Target, S23 ribosomal protein from the Microgenomates group: MPGNRGIWICLKRSYNSHAIGIQWAYNCYAMVNRYEDLEIYQISVEIAVEVYKLTKKFPRQEIYGITDQLKRAVTSIGANIAEGFGRFYYKDKLVFFYHSRGSLFEVKHFLEIAFRMGYITEEEKNNLFVKLNNLSVKLNNFISSIGKQ

Starting nanobody, numbered sequentially rather than by an antibody scheme: QVQLQQSGGGLVQAGGSLRLSCAASGRTSDIYRMGWFRQAPGKEREFVGGIRWSFGTTTYADSVRGRFTISRDDAKATVYLQMNSLKPEDTAVYYCATGDSALVRTREEAYDIWGQGTQVTVSS

In silico complex, binder last:
Amino acid sequence: MPGNRGIWICLKRSYNSHAIGIQWAYNCYAMVNRYEDLEIYQISVEIAVEVYKLTKKFPRQEIYGITDQLKRAVTSIGANIAEGFGRFYYKDKLVFFYHSRGSLFEVKHFLEIAFRMGYITEEEKNNLFVKLNNLSVKLNNFISSIGKQ
Amino acid sequence: QVQLQQSGGGLVQAGGSLRLSCAASGRTSDIYRMGWFRQAPGKEREFVGGIRWSFGTTTYADSVRGRFTISRDDAKATVYLQMNSLKPEDTAVYYCATGDSALVRTREEAYDIWGQGTQVTVSS
């Protein structure tokens, strides 16, 4: 039962603007049955591959330093998305989706350090930052769009 | 809001080429991705290919891989579908679309703004 249960994608908006209170409702419009069908998963893999390629030019002394840390952080983005997808309970899902967001910020941190150490150019850093920022926005929107079970 | 205007289509012999255009207007800075879909008579609409705008990455359906190429012109906010080595089975109405939902770009539910459609007819 877990792992085959889909995630409903919902719009968090519906309220009566004529009332003294605001009520939020979800309008769910699509079911995602596999984590591979999530856009955030697909672009997390693309970013991870790009980072792996980028680290090929890092100095050998960094193999167990920033190279290792950067690779761990960037692969954790997608891994946590997949783990959250596989969890049954809504609150369990959120823990892993938040860990994915945390790993995304770690990647940005290590890319900034790599730039300041001269391992990557500013253009290489900024190109990845555009992609990471896009992923960050989509991950936040995804977390907000998940229907409660 | 974004609007999509399509152009380019028509009648072509098998083995020929066509280029379709999809020009975006309005809030074009909000475009995350563009997709191409097609619908042959009596068939379901199917994914042809797509591009993530800022990422530059493209993907293609197996039936068109190697024959179709997607490119973009950022200044014109326009995406192109270059169709080479056309076959009679490529005959369809072609649609461009944009959207930024949580769904992968191969699913039509991922798109909420659609162009008007362009007929492509490939004669044998």
């Amino acid at each position: 039962m877990p792992g085959n249960r889909g995630i409903w994608i919902c719009l968090k908006r519906s309220y009566n603007s004529h009332a003294i209170g605001i009520q939020w409702a979800y309008n769910c419009y699509a079911m995602v049955n596999r984590y591979e069908d999530l856009e955030i998963y697909q672009i997390s893999v693309e970013i991870a591959v790009e980072v792996y390629k980028l680290t090929k030019k890092f100095p050998r002394q960094e193999i167990y330093g920033i190279t290792d840390q950067l690779k761990r952080a960037v692969t954790s983005i997608g891994a946590n998305i997949a783990e959250g997808f596989g969890r049954f309970y809504y609150k369990d899902k959120l823990v892993f989706f938040y860990h994915s967001r945390g790993s995304l910020f770690e990647v940005k941190h290590f890319l900034e350090i790599a730039f300041r150490m001269g391992y990557i150019t500013e253009e290489e850093k900024n190109n990845l930052f555009v992609k990471l920022n896009n992923l960050s926005v989509k991950l936040n929107n995804f977390i907000s769009s998940i229907g409660k079970q | 809001q974004v609007q999509l205007q399509q152009s380019g289509g028509g009648l072509v012999q098998a083995g020929g080429s066509l280029r379709l255009s999809c020009a975006a207007s309005g809030r074009t800075s909000d475009i995350y991705r563009m997709g191409w879909f097609r619908q042959a008579p009596g068939k379901e609409r199917e994914f042809v290919g797509g591009i993530r705008w800022s990422f530059g990455t493209t993907t293609y359906a197996d039936s068109v891989r190697g024959r179709f190429t997607i490119s973009r012109d950022d200044a014109k906010a326009t995406v192109y579908l270059q169709m080479n080595s056309l076959k009679p089975e490529d005959t369809a109405v072609y649609y461009c679309a944009t959207g930024d939902s949580a769904l992968v770009r191969t699913r039509e539910e991922a798109y909420d703004i659609w162009g008007q459609g362009t007929q492509v007819t490939v004669s044998s």

All structures and binding outcomes here are computed predictions, not measurements.

## Mutant 1: R33K/L103F

In the starting nanobody, the first baseline, R33 in CDR1 forms a salt bridge with target E39, and L103 in CDR3 rests against target A30. R33K/L103F is predicted to impair binding severely. No reliable pose emerges, so neither the shorter cation nor the added ring can be singled out.

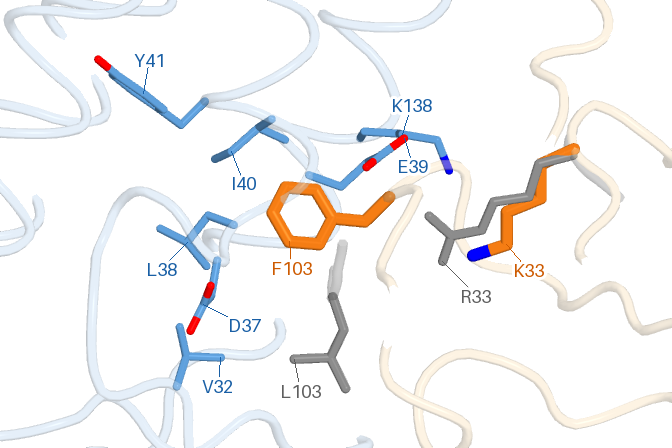
R33K/L103F overlaid on the baseline pose near target D37, E39 and K138, with old side chains gray, new ones orange and target residues blue. The close-ups each come from a single predicted structure, whose polar contacts are dashed; the discussion ignores those that don't recur across predictions.

## Mutant 2: D100S/L103I

In CDR3, D100 grazes target K138 and L103 contacts target A30. Following D100S/L103I, the target is expected to be bound far more weakly than by the baseline. The pose is uncertain, and the lost charge cannot be separated from isoleucine's different branching.

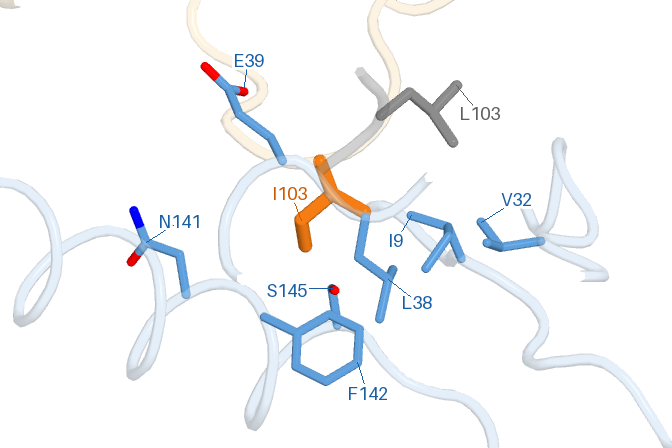
L103I near target I9, V32 and F142.

## Mutant 3: L103K

Only L103, the neighbor of target A30, changes. When L103K is introduced, the modelled complex is much weaker. No dependable pose results, but a charged amine is probably a poor partner for alanine's methyl group.

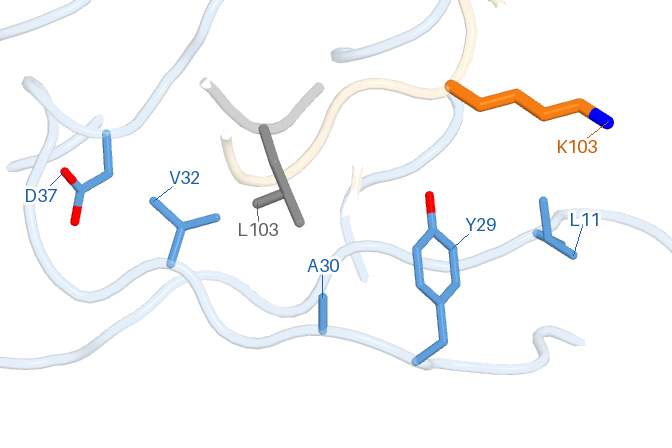
L103K overlaid on the baseline pose near target Y29, A30 and V32.

## Mutant 4: Y32F/D100G

Y32 in CDR1 hydrogen-bonds to target E39 and lies against E39 and K138, while D100 just reaches K138. All told, Y32F/D100G is predicted to bind far more weakly. Its placement is unresolved. Losing the hydroxyl, losing the acid or loosening CDR3 could each contribute.

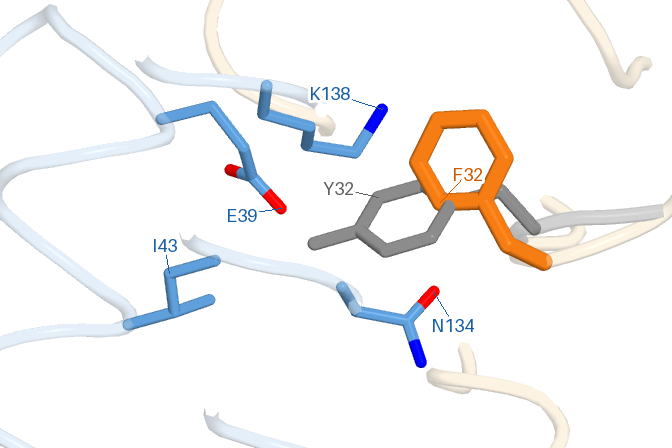
Y32F overlaid on the baseline pose near target E39 and K138.

## Mutant 5: S101L/R107I

These CDR3 residues make only glancing contacts, S101 with target Y29 and E39, and R107 with target M31, V32 and D37. S101L/R107I sharply reduces predicted binding. No credible pose is found, and such light original contacts do not explain the size of the loss.

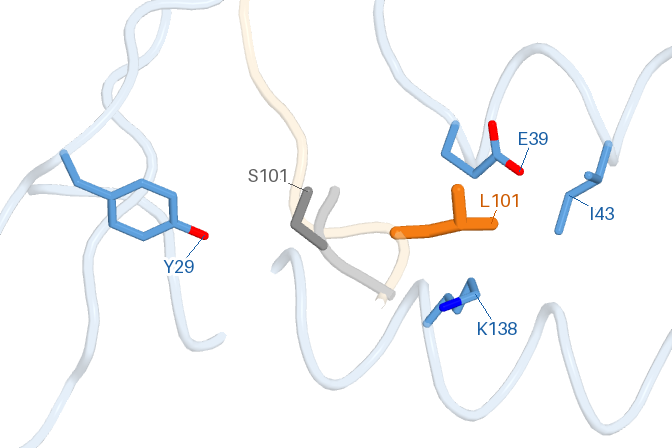
S101L overlaid on the baseline pose near target Y29 and E39.

## Mutant 6: Y32G

Y32G removes the whole side chain that meets target E39 and K138. Following this substitution, predicted binding is weaker than the baseline's. The pose is uncertain, but a likely reason is that glycine offers nothing to either charged residue.

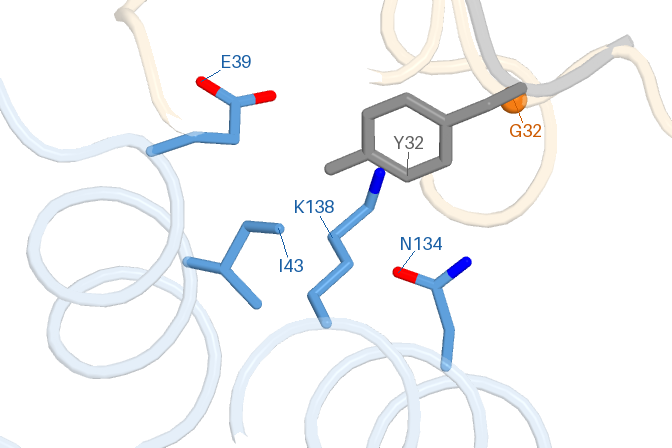
Y32G near target E39, N134 and K138.

## Mutant 7: L103N

L103, beside target A30, becomes an amide of similar size. With L103N, the computed complex is far weaker. It has no settled pose. Since a neutral polar group fares badly just as lysine does, the nonpolar character of this position probably matters.

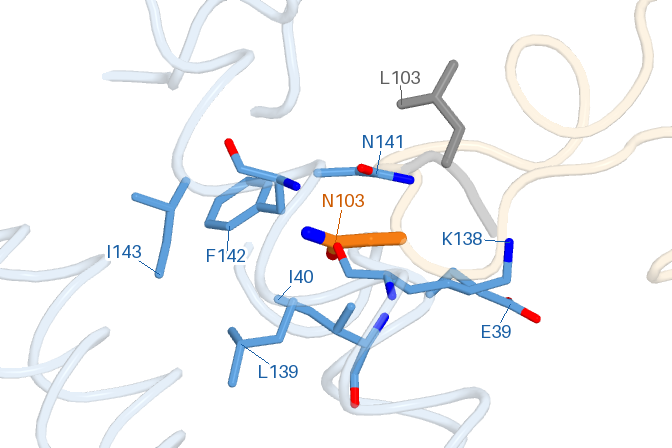
L103N overlaid on the baseline pose near target E39, N141 and F142.

## Mutant 8: S54L/F55L

In CDR2, S54 brushes target N134, and F55 lies across target I43, K131 and N134. Overall, S54L/F55L is expected to bind more weakly. No trustworthy pose emerges. Leucine may cover this helical surface less well than a ring, though added bulk at 54 could also be responsible.

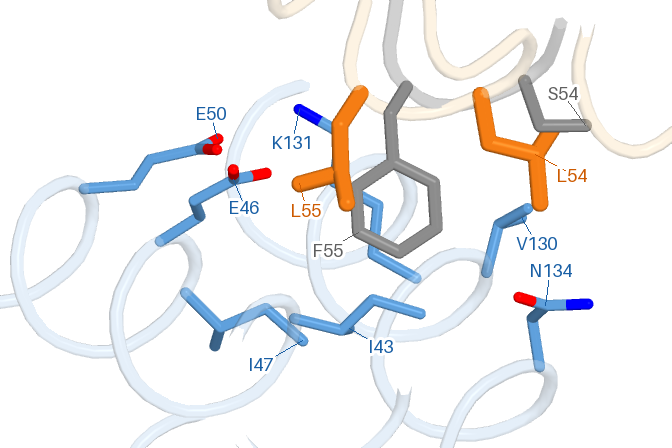
S54L/F55L near target I43, K131 and N134.

## Mutant 9: R52L

R52 in CDR2 forms salt bridges with target E39 and E46 and leans on I43. R52L is predicted to impair binding heavily. The pose is unresolved, but leucine cannot pair with the glutamates, which is the likely cost.

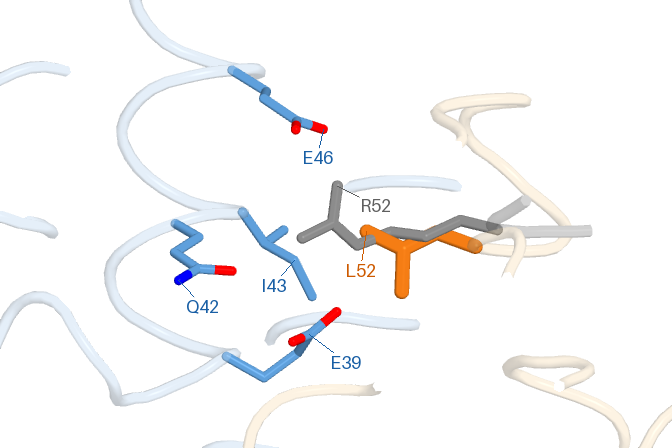
R52L near target E39, I43 and E46.

## Mutant 10: L103D

The leucine against target A30 now becomes an acid. After L103D, the target is expected to be bound much less well. Although no reliable pose results, the outcome matches lysine and asparagine, suggesting that polarity is unwelcome here whatever the charge.

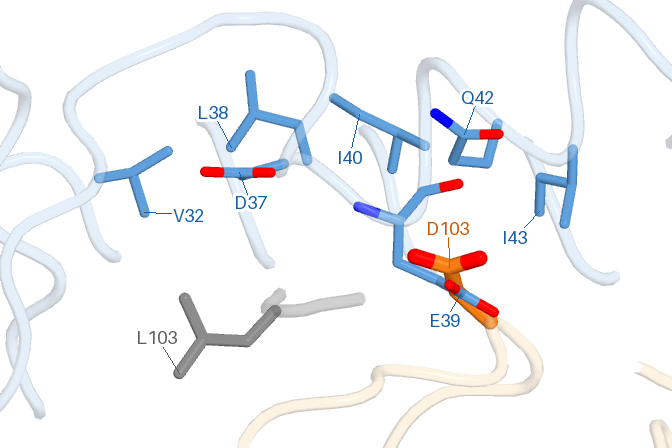
L103D overlaid on the baseline pose near target V32, D37 and E39.

## Mutant 11: Y32S/L103D

Y32 contacts target E39 and K138, and L103 contacts target A30. When Y32S/L103D is introduced, the modelled complex is far weaker. Its geometry is uncertain, and because L103D alone already causes a large loss, little is learned about serine at 32.

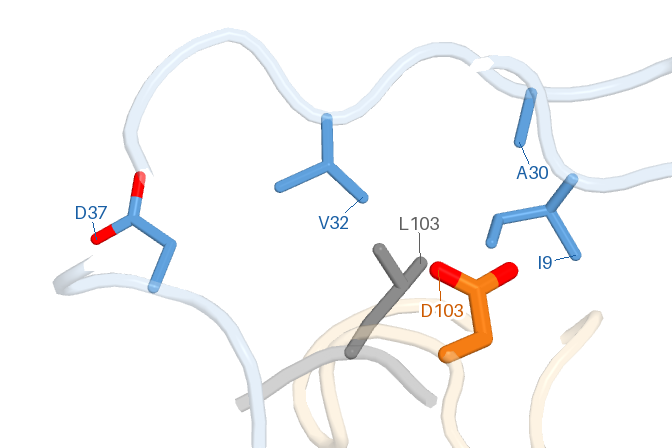
L103D near target I9, A30 and D37.

## Mutant 12: R52K/S54Y

R52 bridges target E39 and E46, while S54 sits at the edge of target N134. Taken together, R52K/S54Y is predicted to bind much more weakly. No convincing pose is found. Lysine keeps the charge but may not span the glutamates as arginine's broad guanidinium does. Alternatively, tyrosine may crowd the interface.

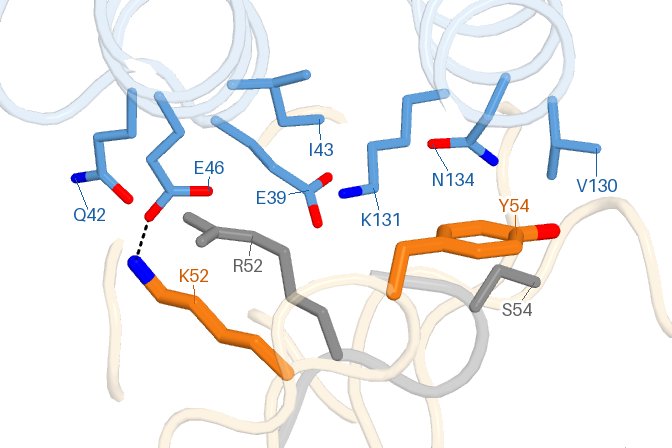
R52K/S54Y near target E39, E46 and N134.

## Mutant 13: Y32D

Y32, which hydrogen-bonds to target E39 and rests on E39 and K138, becomes a short acid. Y32D improves predicted binding and becomes the baseline.

D32 forms a salt bridge with target K138, and binder S54 gains a hydrogen bond to target N134. Meanwhile, binder R33 loses its bridge to target E39 and sits near the like-charged K138, and binder T57 lets go of target E46. The new charge pair probably outweighs these costs, and it is something glycine could not supply.

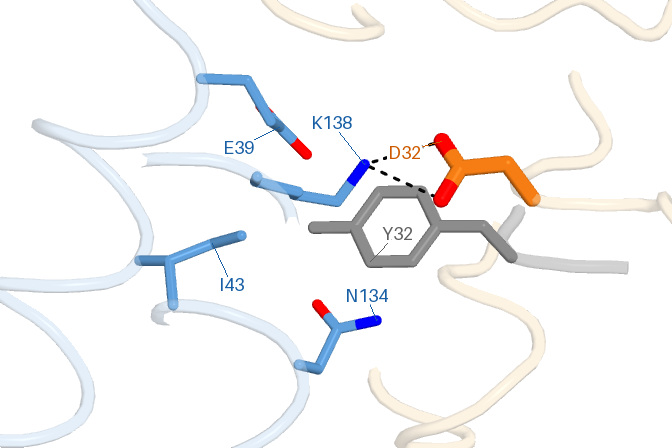
Y32D near target E39, N134 and K138.

## Mutant 14: D100N/R105F

D100 grazes target K138. R105, which formed a salt bridge with target E46 in the starting design, now only brushes E39 and E46. Following D100N/R105F, the target is predicted to be bound better than by the baseline, and both substitutions are kept.

N100 hydrogen-bonds to target K138, while F105 only skims target E39. In CDR2, F55 gains packing against target E46 and I47, and T57 recovers its hydrogen bond to E46. The gain may come from the amide or from this closer CDR2 fit, and neither substitution can be credited alone.

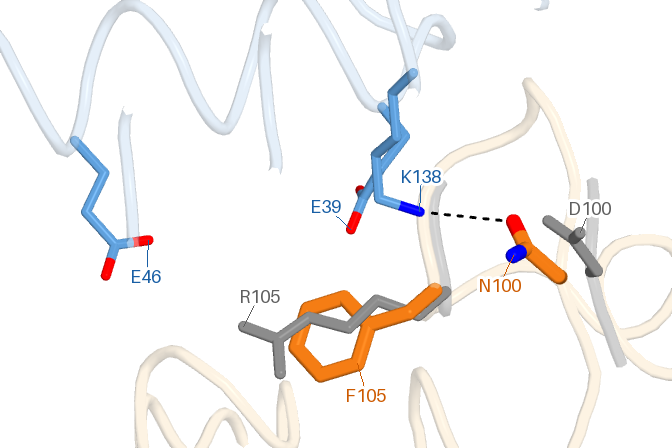
D100N/R105F near target E39, E46 and K138.

## Mutant 15: T57V/V104F

T57 in CDR2 hydrogen-bonds to and rests on target E46. V104 in CDR3 shares a backbone hydrogen bond with target D37 and lies against D37 and Q42. With T57V/V104F, the computed complex is much weaker. No firm pose emerges. Valine lacks threonine's hydroxyl and phenylalanine may be too large for 104, but the effects cannot be separated.

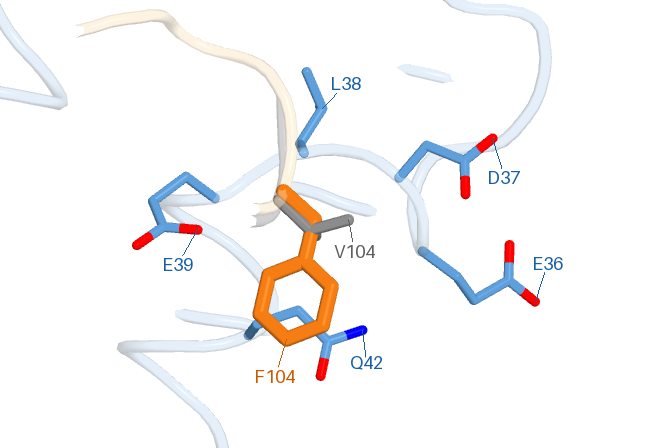
V104F near target D37, L38 and Q42.

## Mutant 16: A102G/L103F

A102 sits against target I9 and shares a backbone hydrogen bond with target E39. L103 by now only grazes target V32, D37 and E39. All told, A102G/L103F is predicted to bind more strongly, and it becomes the baseline.

The pose shifts. G102 makes no steady contact, while F103 takes over the backbone bond to E39 and settles against target I9, N141, F142 and S145. Binder D32 gains a hydrogen bond to target N134 but approaches the like-charged E39, with which binder R33 regains its salt bridge. Binder V104 loses its backbone bond to target D37 and its packing on Q42, and binder F55 leaves target E46.

Glycine's flexibility may let the ring reach this partly nonpolar patch. L103F was also part of the much weaker mutant 1, with a different partner and baseline, so any benefit may depend on context.

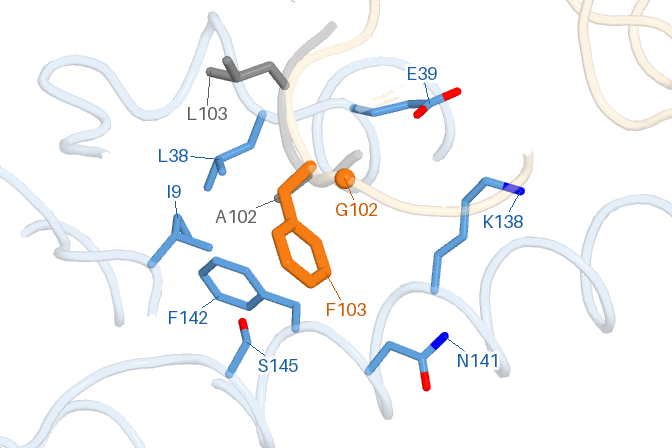
A102G/L103F near target I9, N141, F142 and S145.

## Mutant 17: R33Y/F55P

R33 pairs with target E39 while lying close to K138, and F55 covers target I43, I47, K131 and N134. R33Y/F55P is expected to impair binding severely. The pose is unresolved. Tyrosine gives up the salt bridge, while proline removes the ring and constrains the CDR2 backbone, so either could be responsible.

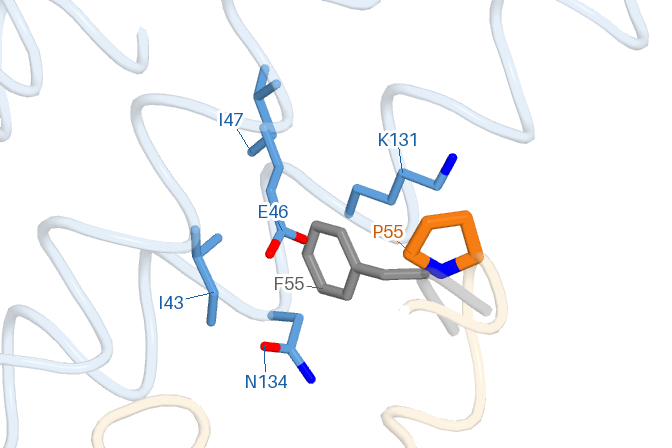
F55P overlaid on the baseline pose near target I43, I47, K131 and N134.

## Mutant 18: D32Y

D32 forms a salt bridge with target K138 and a hydrogen bond with N134, despite the nearby acid E39. Following the reversion D32Y, predicted binding is weaker than the baseline's, so D32 stays.

Y32 hydrogen-bonds to target E39 and lies against E39, N134 and K138. Binder F55 adds packing on target E46 and E50, and the backbone of binder N100 hydrogen-bonds to target K138. These additions apparently do not make up for the lost charge pair, in agreement with mutant 13.

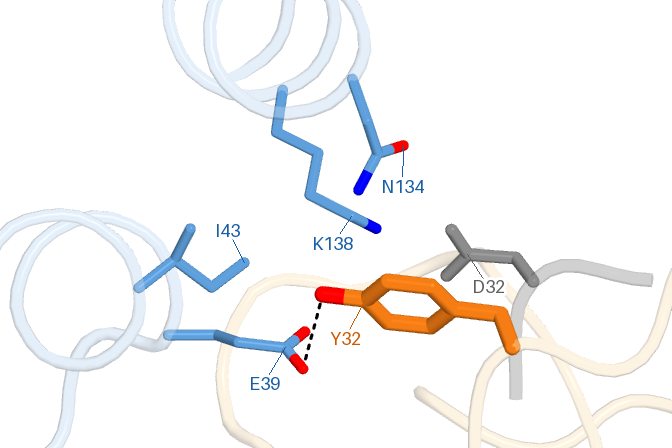
D32Y near target E39, N134 and K138.

## What the predictions favor

The best design is mutant 16, carrying Y32D/D100N/A102G/L103F/R105F. It is predicted to bind far better than the starting nanobody, with a confidently modelled interface.

Final sequence: QVQLQQSGGGLVQAGGSLRLSCAASGRTSDIDRMGWFRQAPGKEREFVGGIRWSFGTTTYADSVRGRFTISRDDAKATVYLQMNSLKPEDTAVYYCATGNSGFVFTREEAYDIWGQGTQVTVSS

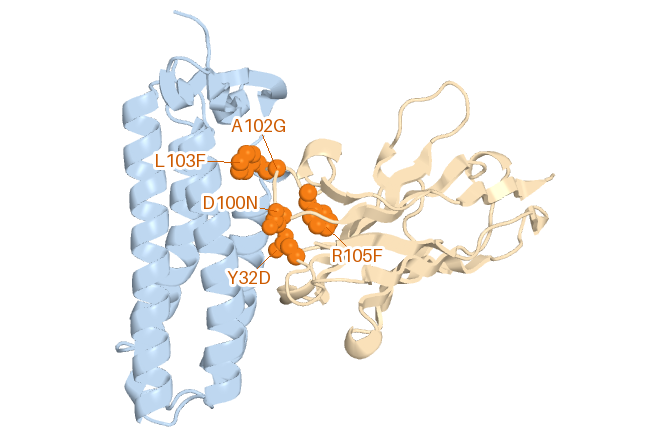
The final complex, with the target pale blue, the binder pale orange and side chains that differ from the start as orange spheres.

The predictions favor matching the target's charges. Binder position 32 does best with an acid facing target K138, as single substitutions in both directions show. Arginine at binder 52 pairs with target E39 and E46, hydrogen-bonds to Q42 and rests on I43. Binder R33 also pairs with E39, and the hydroxyl of binder T57 bonds to E46, though neither is tested alone.

Aromatic side chains supply much of the modelled packing: binder F55 on target I43, I47, K131 and N134, and binder F103, alongside G102, on target I9, N141, F142 and S145. The rest of CDR3 lines the edge, with V104 on target V32, F105 on E39, E109 on Y29 and R107 bonded to the M31 backbone.

The clearest things to avoid are polar or charged residues at binder 103, leucine at 52, and glycine or tyrosine in place of the acid at 32. Every mutant that alters binder 33, 54, 55, 57, 101, 104 or 107 also loses predicted binding, but each carries a second substitution, so the case for leaving those positions alone is less certain.